Engineer: The most distinctive residue at this site is a serine, the one that normally bears the phosphopantetheine arm in acyl carrier proteins. Our target is an acyl carrier protein from Eubacteriaceae, and the binder is a nanobody, numbered sequentially along its chain.

The target sequence is: MDTFEKIKGIILDHLDVKEEDITLNADLMEDIGADSLDIAEIIMAIEEEFNIELNEEDIEKMKTIKDLVEYLEK

The starting nanobody is: QVQLQESGGGLVQAGGSLRLSCAASGNSFRIVDQGWYRQAPGKEREFVASIALFSITEYADSVKGRFTISRDNAKNTVYLQMNSLKPEDTAVYYCAVLVLDRGRRGTSTTYWGQGTQVTVSS

In silico complex, binder last:
Amino acid sequence: MDTFEKIKGIILDHLDVKEEDITLNADLMEDIGADSLDIAEIIMAIEEEFNIELNEEDIEKMKTIKDLVEYLEK
Amino acid sequence: QVQLQESGGGLVQAGGSLRLSCAASGNSFRIVDQGWYRQAPGKEREFVASIALFSITEYADSVKGRFTISRDNAKNTVYLQMNSLKPEDTAVYYCAVLVLDRGRRGTSTTYWGQGTQVTVSS
Repeated sequence: MDTFEKIKGIILDHLDVKEEDITLNADLMEDIGADSLDIAEIIMAIEEEFNIELNEEDIEKMKTIKDLVEYLEK
Repeated sequence: QVQLQESGGGLVQAGGSLRLSCAASGNSFRIVDQGWYRQAPGKEREFVASIALFSITEYADSVKGRFTISRDNAKNTVYLQMNSLKPEDTAVYYCAVLVLDRGRRGTSTTYWGQGTQVTVSS
């Protein structure tokens, strides 16, 4: 399963949103409607899935799902 | 467990400035929101300022334009720069940090500092 599909699955598990709204260019807050607690929970789920730890400085720079995918695929 | 260490309070004359700091330490947590509250004698604790993910800030109307919240993520430290201080700003200032516990997923907890006294003399 590719990185984007894993991230989409995590988002769907945490938010009541349509799968079709989850795109690479979507902004988690503006387009998908996640608040700060939602985002923190999703980030922690991603950290567990990919066995990594995301630092706050990098998180602040990630505006879209594509930004996150590119970070995880490095 | 999260531990908070506040500093920077004190006595200052009206028109002066102070900078408060609150360092969070511990492991197995992710900070969601950080903020400052204050409590004057005989009054209820009131919101002052907060900073959330993506550096989204909020301020009480009474401090807008005079106080600035900021943070240093590498140090898990939040700051409150207080300028143009007034006697009405006299209070005990409390740091508050909302965290998610990495060890107990889905559990959030708010931690409070012990408070630091700010006294503004006229």

Analyst: That serine is target Ser36, on a largely helical surface where hydrophobic side chains lie among glutamates. All structures and binding outcomes here are computed, not measured.

Engineer: Is it true that p.Phe54Tyr with p.Arg105Pro would leave binding unaffected?

Analyst: No, predicted binding rises sharply, and both mutations carry forward. In CDR2, Tyr54 keeps phenylalanine's contacts with target Met29 and Glu60, reaches Met62 and Lys63, and hydrogen-bonds to the Met62 backbone. That new anchor plausibly outweighs CDR3's lost salt bridge to target Glu48, though the mutations are not separated.

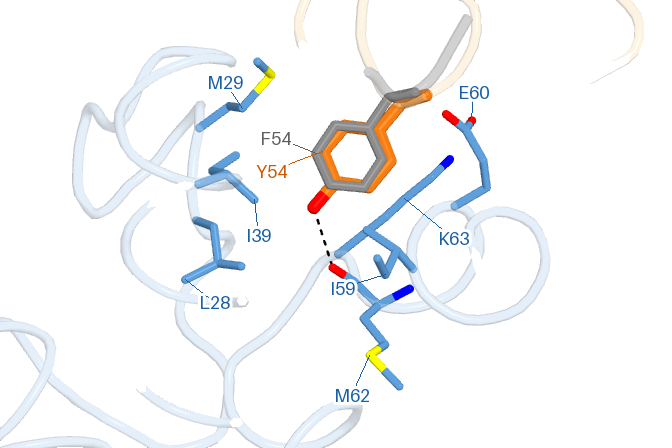
Position 54 with p.Phe54Tyr near target Met29, Glu60 and Met62, with the old side chain gray, the new one orange and target residues blue. Only one of the repeated predictions is pictured each time, with dashes for its possible hydrogen bonds; the text counts only contacts that most of the models share.

Engineer: Would you expect p.Tyr54Phe, p.Ser55Ala and p.Gly106Ser to help engagement?

Analyst: No, they should hinder it greatly. Binder positions 54 and 55 lose their hydrogen bonds to target Glu60 and Met62, while 106 stays peripheral. This fits a role for the tyrosine hydroxyl.

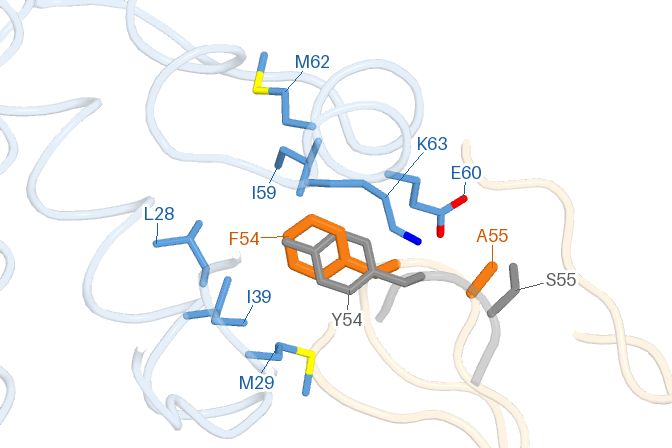
The mutations p.Tyr54Phe and p.Ser55Ala near target Glu60 and Met62.

Engineer: What would you expect from p.Arg102Glu with p.Ser108Tyr?

Analyst: Much weaker binding, most likely. In CDR3, Arg102 forms a salt bridge with target Glu47, and glutamate puts a like charge there instead. Repulsion probably outweighs Tyr108's new hydrogen bond to target Glu41.

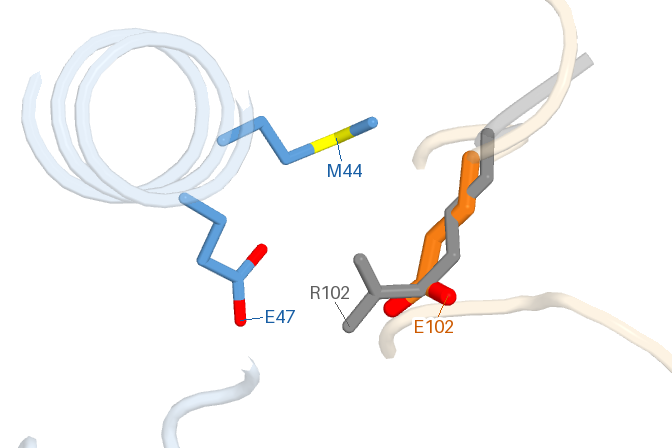
The mutation p.Arg102Glu beside target Met44 and Glu47.

Engineer: How should p.Leu53Ile, p.Tyr54Leu and p.Ser108Val rank against the best design so far?

Analyst: Below it, in the predictions. Ile53 touches more of the target and Val108 meets target Leu37, but Leu54 loses tyrosine's hydrogen bonds to target Glu60 and Met62, the likelier cause.

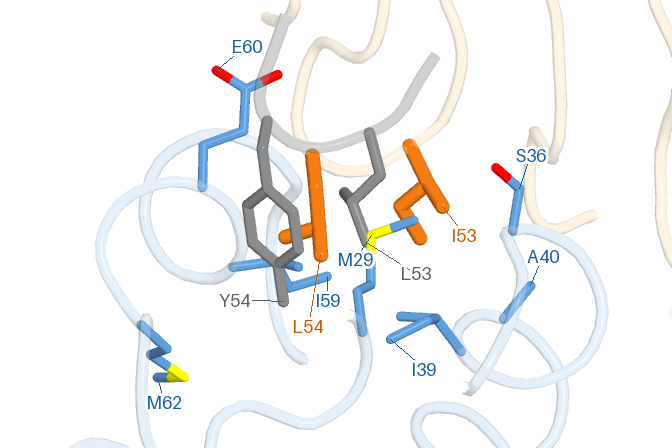
The mutations p.Tyr54Leu and p.Leu53Ile near target Met29, Ile39 and Ile59.

Engineer: True or false: p.Val32Ile, p.Leu53Asn and p.Tyr54Trp would favor binding.

Analyst: False; they are predicted to disfavor it strongly. This candidate has no reliable modelled placement, so new contacts cannot be read. Crowding near target Ser36 and Met62, or polar asparagine against target Ile39, are only guesses.

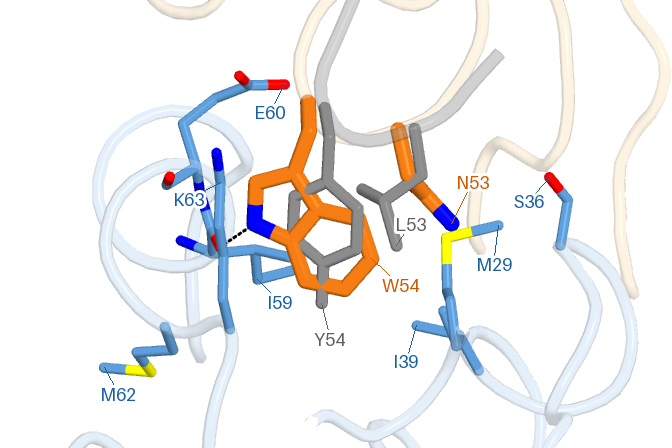
The mutations p.Tyr54Trp and p.Leu53Asn near target Ile39 and Met62.

Engineer: Suppose I say p.Ala52Gln with p.Leu53Ile would impair recognition. True?

Analyst: Not true; predicted recognition improves, and both carry forward. Gln52 hydrogen-bonds to target Ser36, which alanine only grazes. Branched Ile53 adds target Ser36 and Ile59 to leucine's contact with Ile39, suggesting a snugger fit. Either could be responsible.

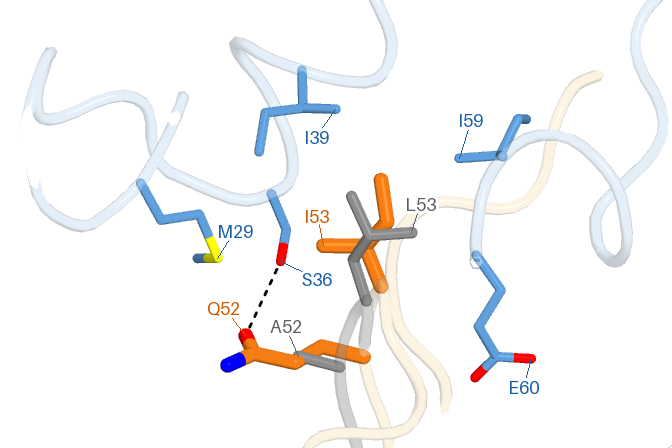
The mutations p.Leu53Ile and p.Ala52Gln near target Ser36, Ile39 and Ile59.

Engineer: Would p.Arg30Ile, p.Leu98Tyr and p.Arg104Pro leave binding unchanged?

Analyst: No, predicted binding rises, and all three carry forward. In CDR1, Arg30 gives up salt bridges to target Glu47 and Glu56, while Ile30 nestles among Ala40, Ile43, Met44 and Ile59, a patch that seems to suit a hydrophobic side chain. Binder Ser28 and Ile31 gain hydrogen bonds to target Glu53 and Glu56, respectively. Tyr98 only brushes target Leu37, and position 104 makes no lasting contact.

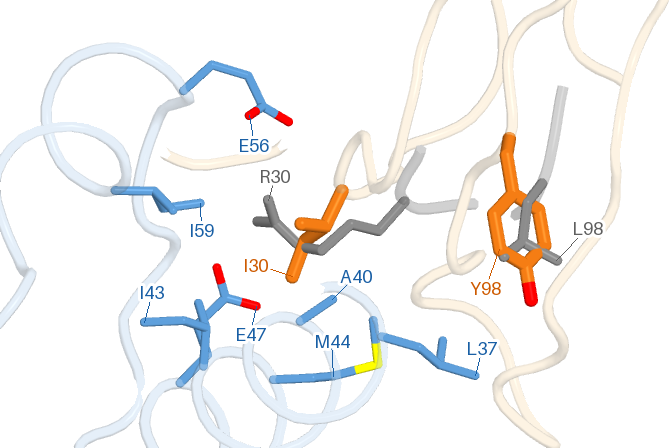
The mutations p.Arg30Ile and p.Leu98Tyr with target Leu37, Ile43, Met44 and Ile59.

Engineer: Should p.Ile30Val with p.Tyr98Asp help the binder engage?

Analyst: No, they should hinder it severely. Shorter Val30 no longer reaches target Ile43 or Ile59, probably leaving the patch underfilled. Asp98 loses the light touch on target Leu37 and adds negative charge against an acidic partner, which may also matter.

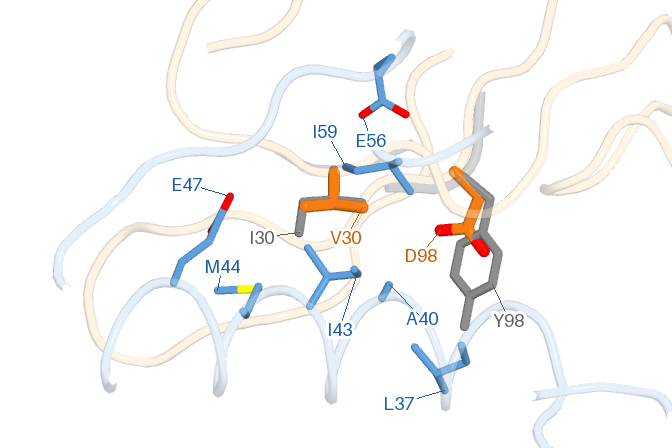
The mutations p.Ile30Val and p.Tyr98Asp with target Leu37, Ile43 and Ile59.

Engineer: What should happen with p.Asp101Ser and p.Ser108Thr?

Analyst: Expect roughly unchanged binding, so neither is kept. Position 101 skims target Met44 either way, and Thr108's closer contact with target Leu37 brings no evident gain.

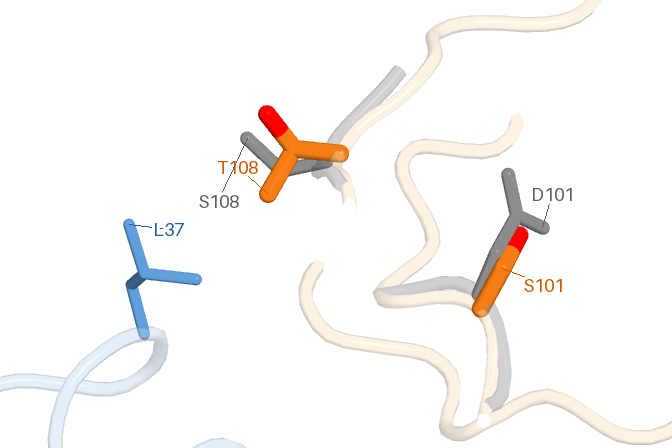
The mutations p.Ser108Thr and p.Asp101Ser with target Leu37.

Engineer: Where does p.Glu58Asp with p.Asp101Ser rank?

Analyst: Level with the best design so far, by prediction, and neither is kept. Binder position 58 makes no stable contact with either side chain, and 101 remains at the edge of target Met44.

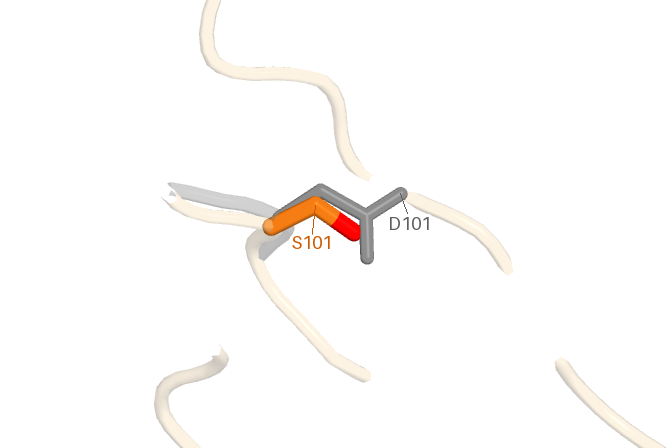
The mutation p.Asp101Ser, with no target residue close enough to draw.

Engineer: True or false: p.Tyr54Lys, p.Asp101Leu and p.Ser108Arg would favor binding.

Analyst: False; predicted binding falls steeply. Lys54 hydrogen-bonds to the target backbone at Ile59, Glu60 and Met62, but of the ring's packing partners only Met29 remains. Arg108's new salt bridge to target Glu41 apparently cannot compensate, and Leu101 stays marginal.

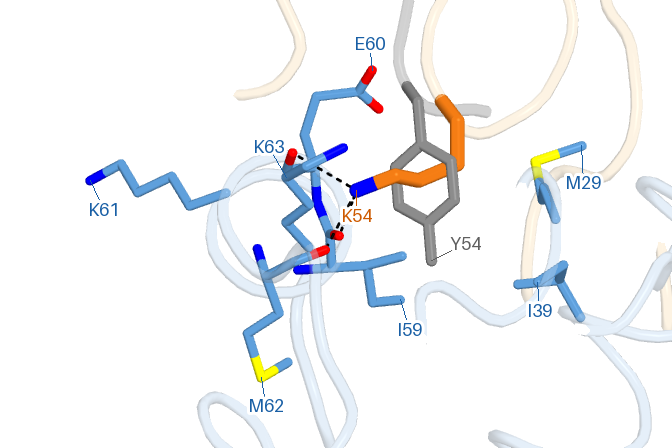
The mutation p.Tyr54Lys near target Met29, Ile59, Glu60 and Met62.

Engineer: Is it fair to say p.Val32Thr, p.Ser55Thr and p.Arg102Gly would impair recognition?

Analyst: Yes, predicted recognition suffers greatly, and no dependable bound arrangement emerges. Glycine cannot supply Arg102's salt bridges to target Glu47 and Glu53. The threonines also alter residues touching target Leu37 and Glu60, so the cause stays uncertain.

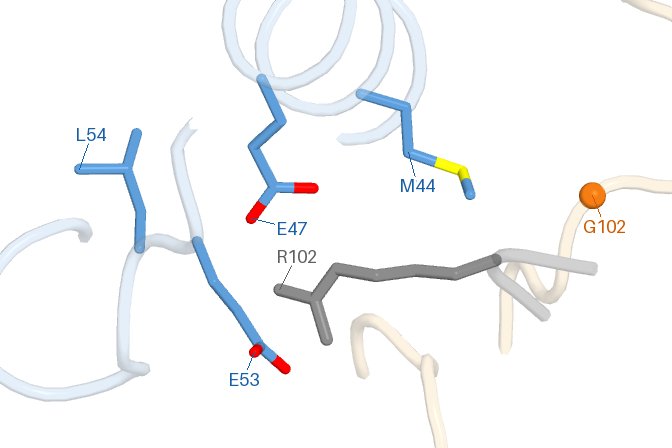
The mutation p.Arg102Gly near target Met44, Glu47 and Glu53.

Engineer: Would binding be unaffected by p.Phe29Tyr with p.Tyr54Lys?

Analyst: No, it is predicted to drop sharply. Binder position 29 loses only a faint contact with target Glu56. Lys54 again keeps backbone hydrogen bonds without the ring's broad packing, and binder Ser28 and Arg102 lose their polar links to target Glu53.

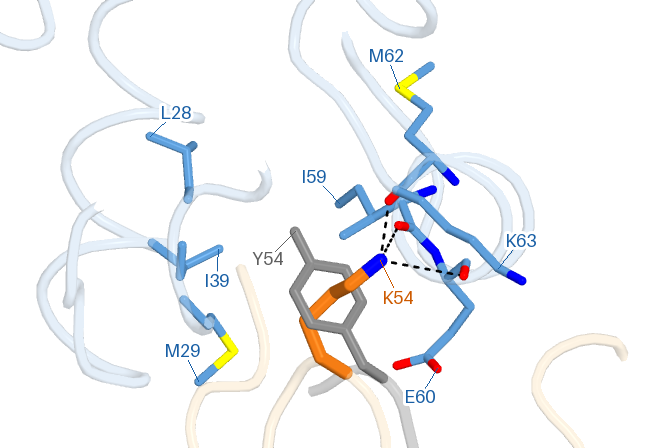
The mutation p.Tyr54Lys among target Met29, Ile39, Met62 and Lys63.

Engineer: Would you expect p.Tyr54Lys with p.Leu100Phe to help?

Analyst: No, they should hinder engagement greatly. Phe100 retains leucine's contacts with target Ala40, Glu41 and Met44 and adds Leu37, but Lys54 sheds most of tyrosine's packing. Its poor showing with different companion mutations suggests that hydrogen bonds alone are insufficient there.

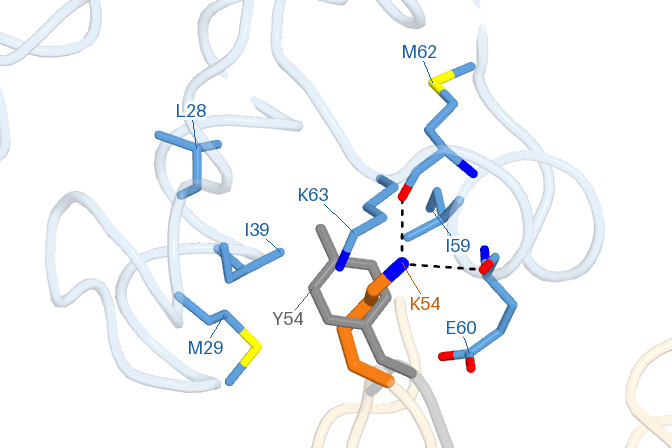
The mutation p.Tyr54Lys beside target Met29, Glu60 and Met62.

Engineer: What do you expect from p.Ser55Arg with p.Asp101Ala?

Analyst: Weaker binding, probably. Ser55 hydrogen-bonds to target Glu60 through both backbone and side chain. Arginine lies against target Glu60 and Lys63 with neither bond and no salt bridge, so the fit seems to matter more than opposite charge. Ala101 remains peripheral.

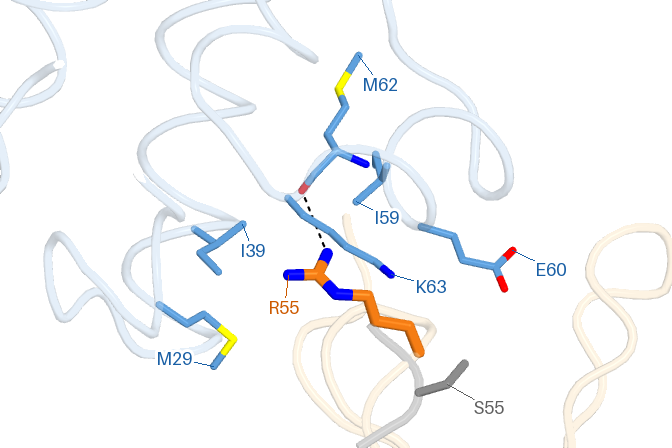
The mutation p.Ser55Arg near target Glu60 and Lys63.

Engineer: How should p.Gln52Ala with p.Pro105Lys rank?

Analyst: About level with the best design so far in the predictions, so neither is kept. The hydrogen bond to target Ser36 disappears, binder Ile53 picks up target Ala40, and position 105 stays out of steady contact. That bond looks dispensable, hinting that Ile53 matters more than Gln52.

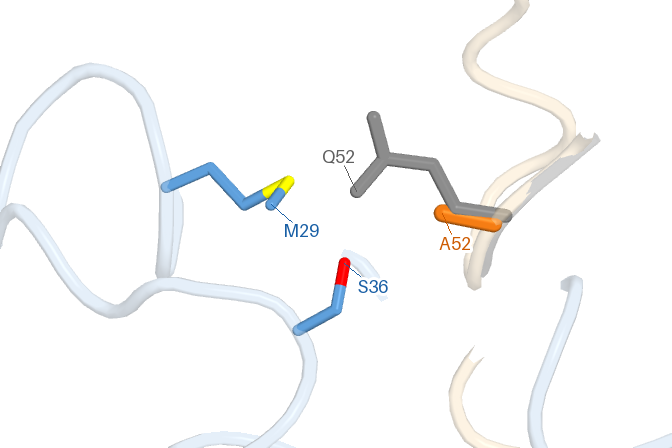
The mutation p.Gln52Ala near target Met29 and Ser36.

Engineer: True or false: p.Ser28Ile, p.Ile31Ser and p.Asp101Gly would favor binding.

Analyst: False; they are predicted to disfavor it. Ile28 cannot make serine's hydrogen bond to target Glu53. Ser31 keeps its backbone bond to target Glu56 but loses isoleucine's packing there. Both losses may contribute, while position 101 still only grazes target Met44.

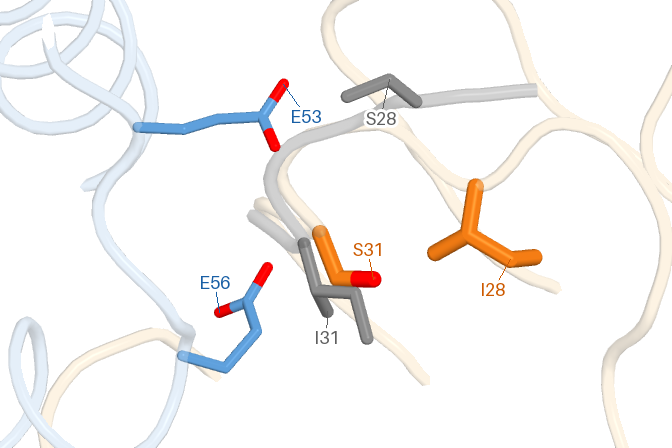
The mutations p.Ile31Ser and p.Ser28Ile with target Glu53 and Glu56.

Engineer: Suppose I claim p.Ser28Gly with p.Tyr54Leu would impair recognition. True?

Analyst: True, predicted recognition declines. Gly28 drops the bond to target Glu53. Leu54 still touches target Met29, Ile39 and Glu60, but trades tyrosine's bonds to Glu60 and Met62 for a backbone bond to Lys63, apparently a poorer arrangement.

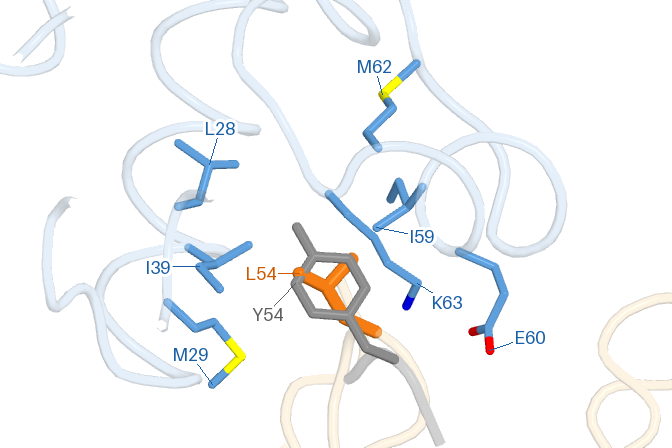
The mutation p.Tyr54Leu near target Met29, Ile39, Glu60 and Lys63.

Engineer: Which design comes out best overall?

Analyst: The one carrying p.Arg30Ile, p.Ala52Gln, p.Leu53Ile, p.Phe54Tyr, p.Leu98Tyr, p.Arg104Pro and p.Arg105Pro. It is predicted to bind far better than the start, with a confidently modelled interface.

Its sequence is: QVQLQESGGGLVQAGGSLRLSCAASGNSFIIVDQGWYRQAPGKEREFVASIQIYSITEYADSVKGRFTISRDNAKNTVYLQMNSLKPEDTAVYYCAVYVLDRGPPGTSTTYWGQGTQVTVSS

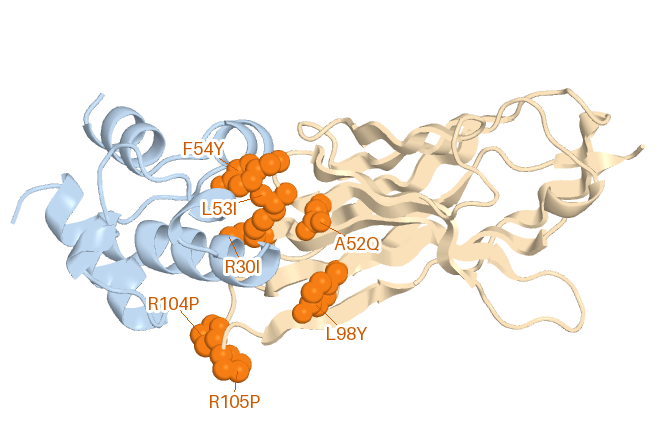
The whole final complex, with the target pale blue, the binder pale orange and side chains that differ from the start as orange spheres.

Engineer: So what does this target want from a binder?

Analyst: The predictions favor hydrophobic packing edged with well-placed polar groups, although every candidate combines mutations, so individual roles are inferred. In CDR2, they favor tyrosine at 54, offering both a ring and a bond to the target Met62 backbone, small Ser55 against target Glu60, and isoleucine at 53 against target Ile39. In CDR1, Ile30 fills the patch around target Ile43 and Ile59, supported by Ser28, Ile31 and Val32. In CDR3, Leu100 covers target Ala40 and Met44, while positively charged Arg102 pairs with target Glu47 and Glu53.

Binder positions 52, 58, 101, 105 and 108 look more tolerant. The predictions argue against replacing Tyr54, shortening Ile30, enlarging Ser55, and removing or reversing the charge at 102. Despite the target's acidity, they give no support to adding positive charge at the expense of packing or hydrogen bonds.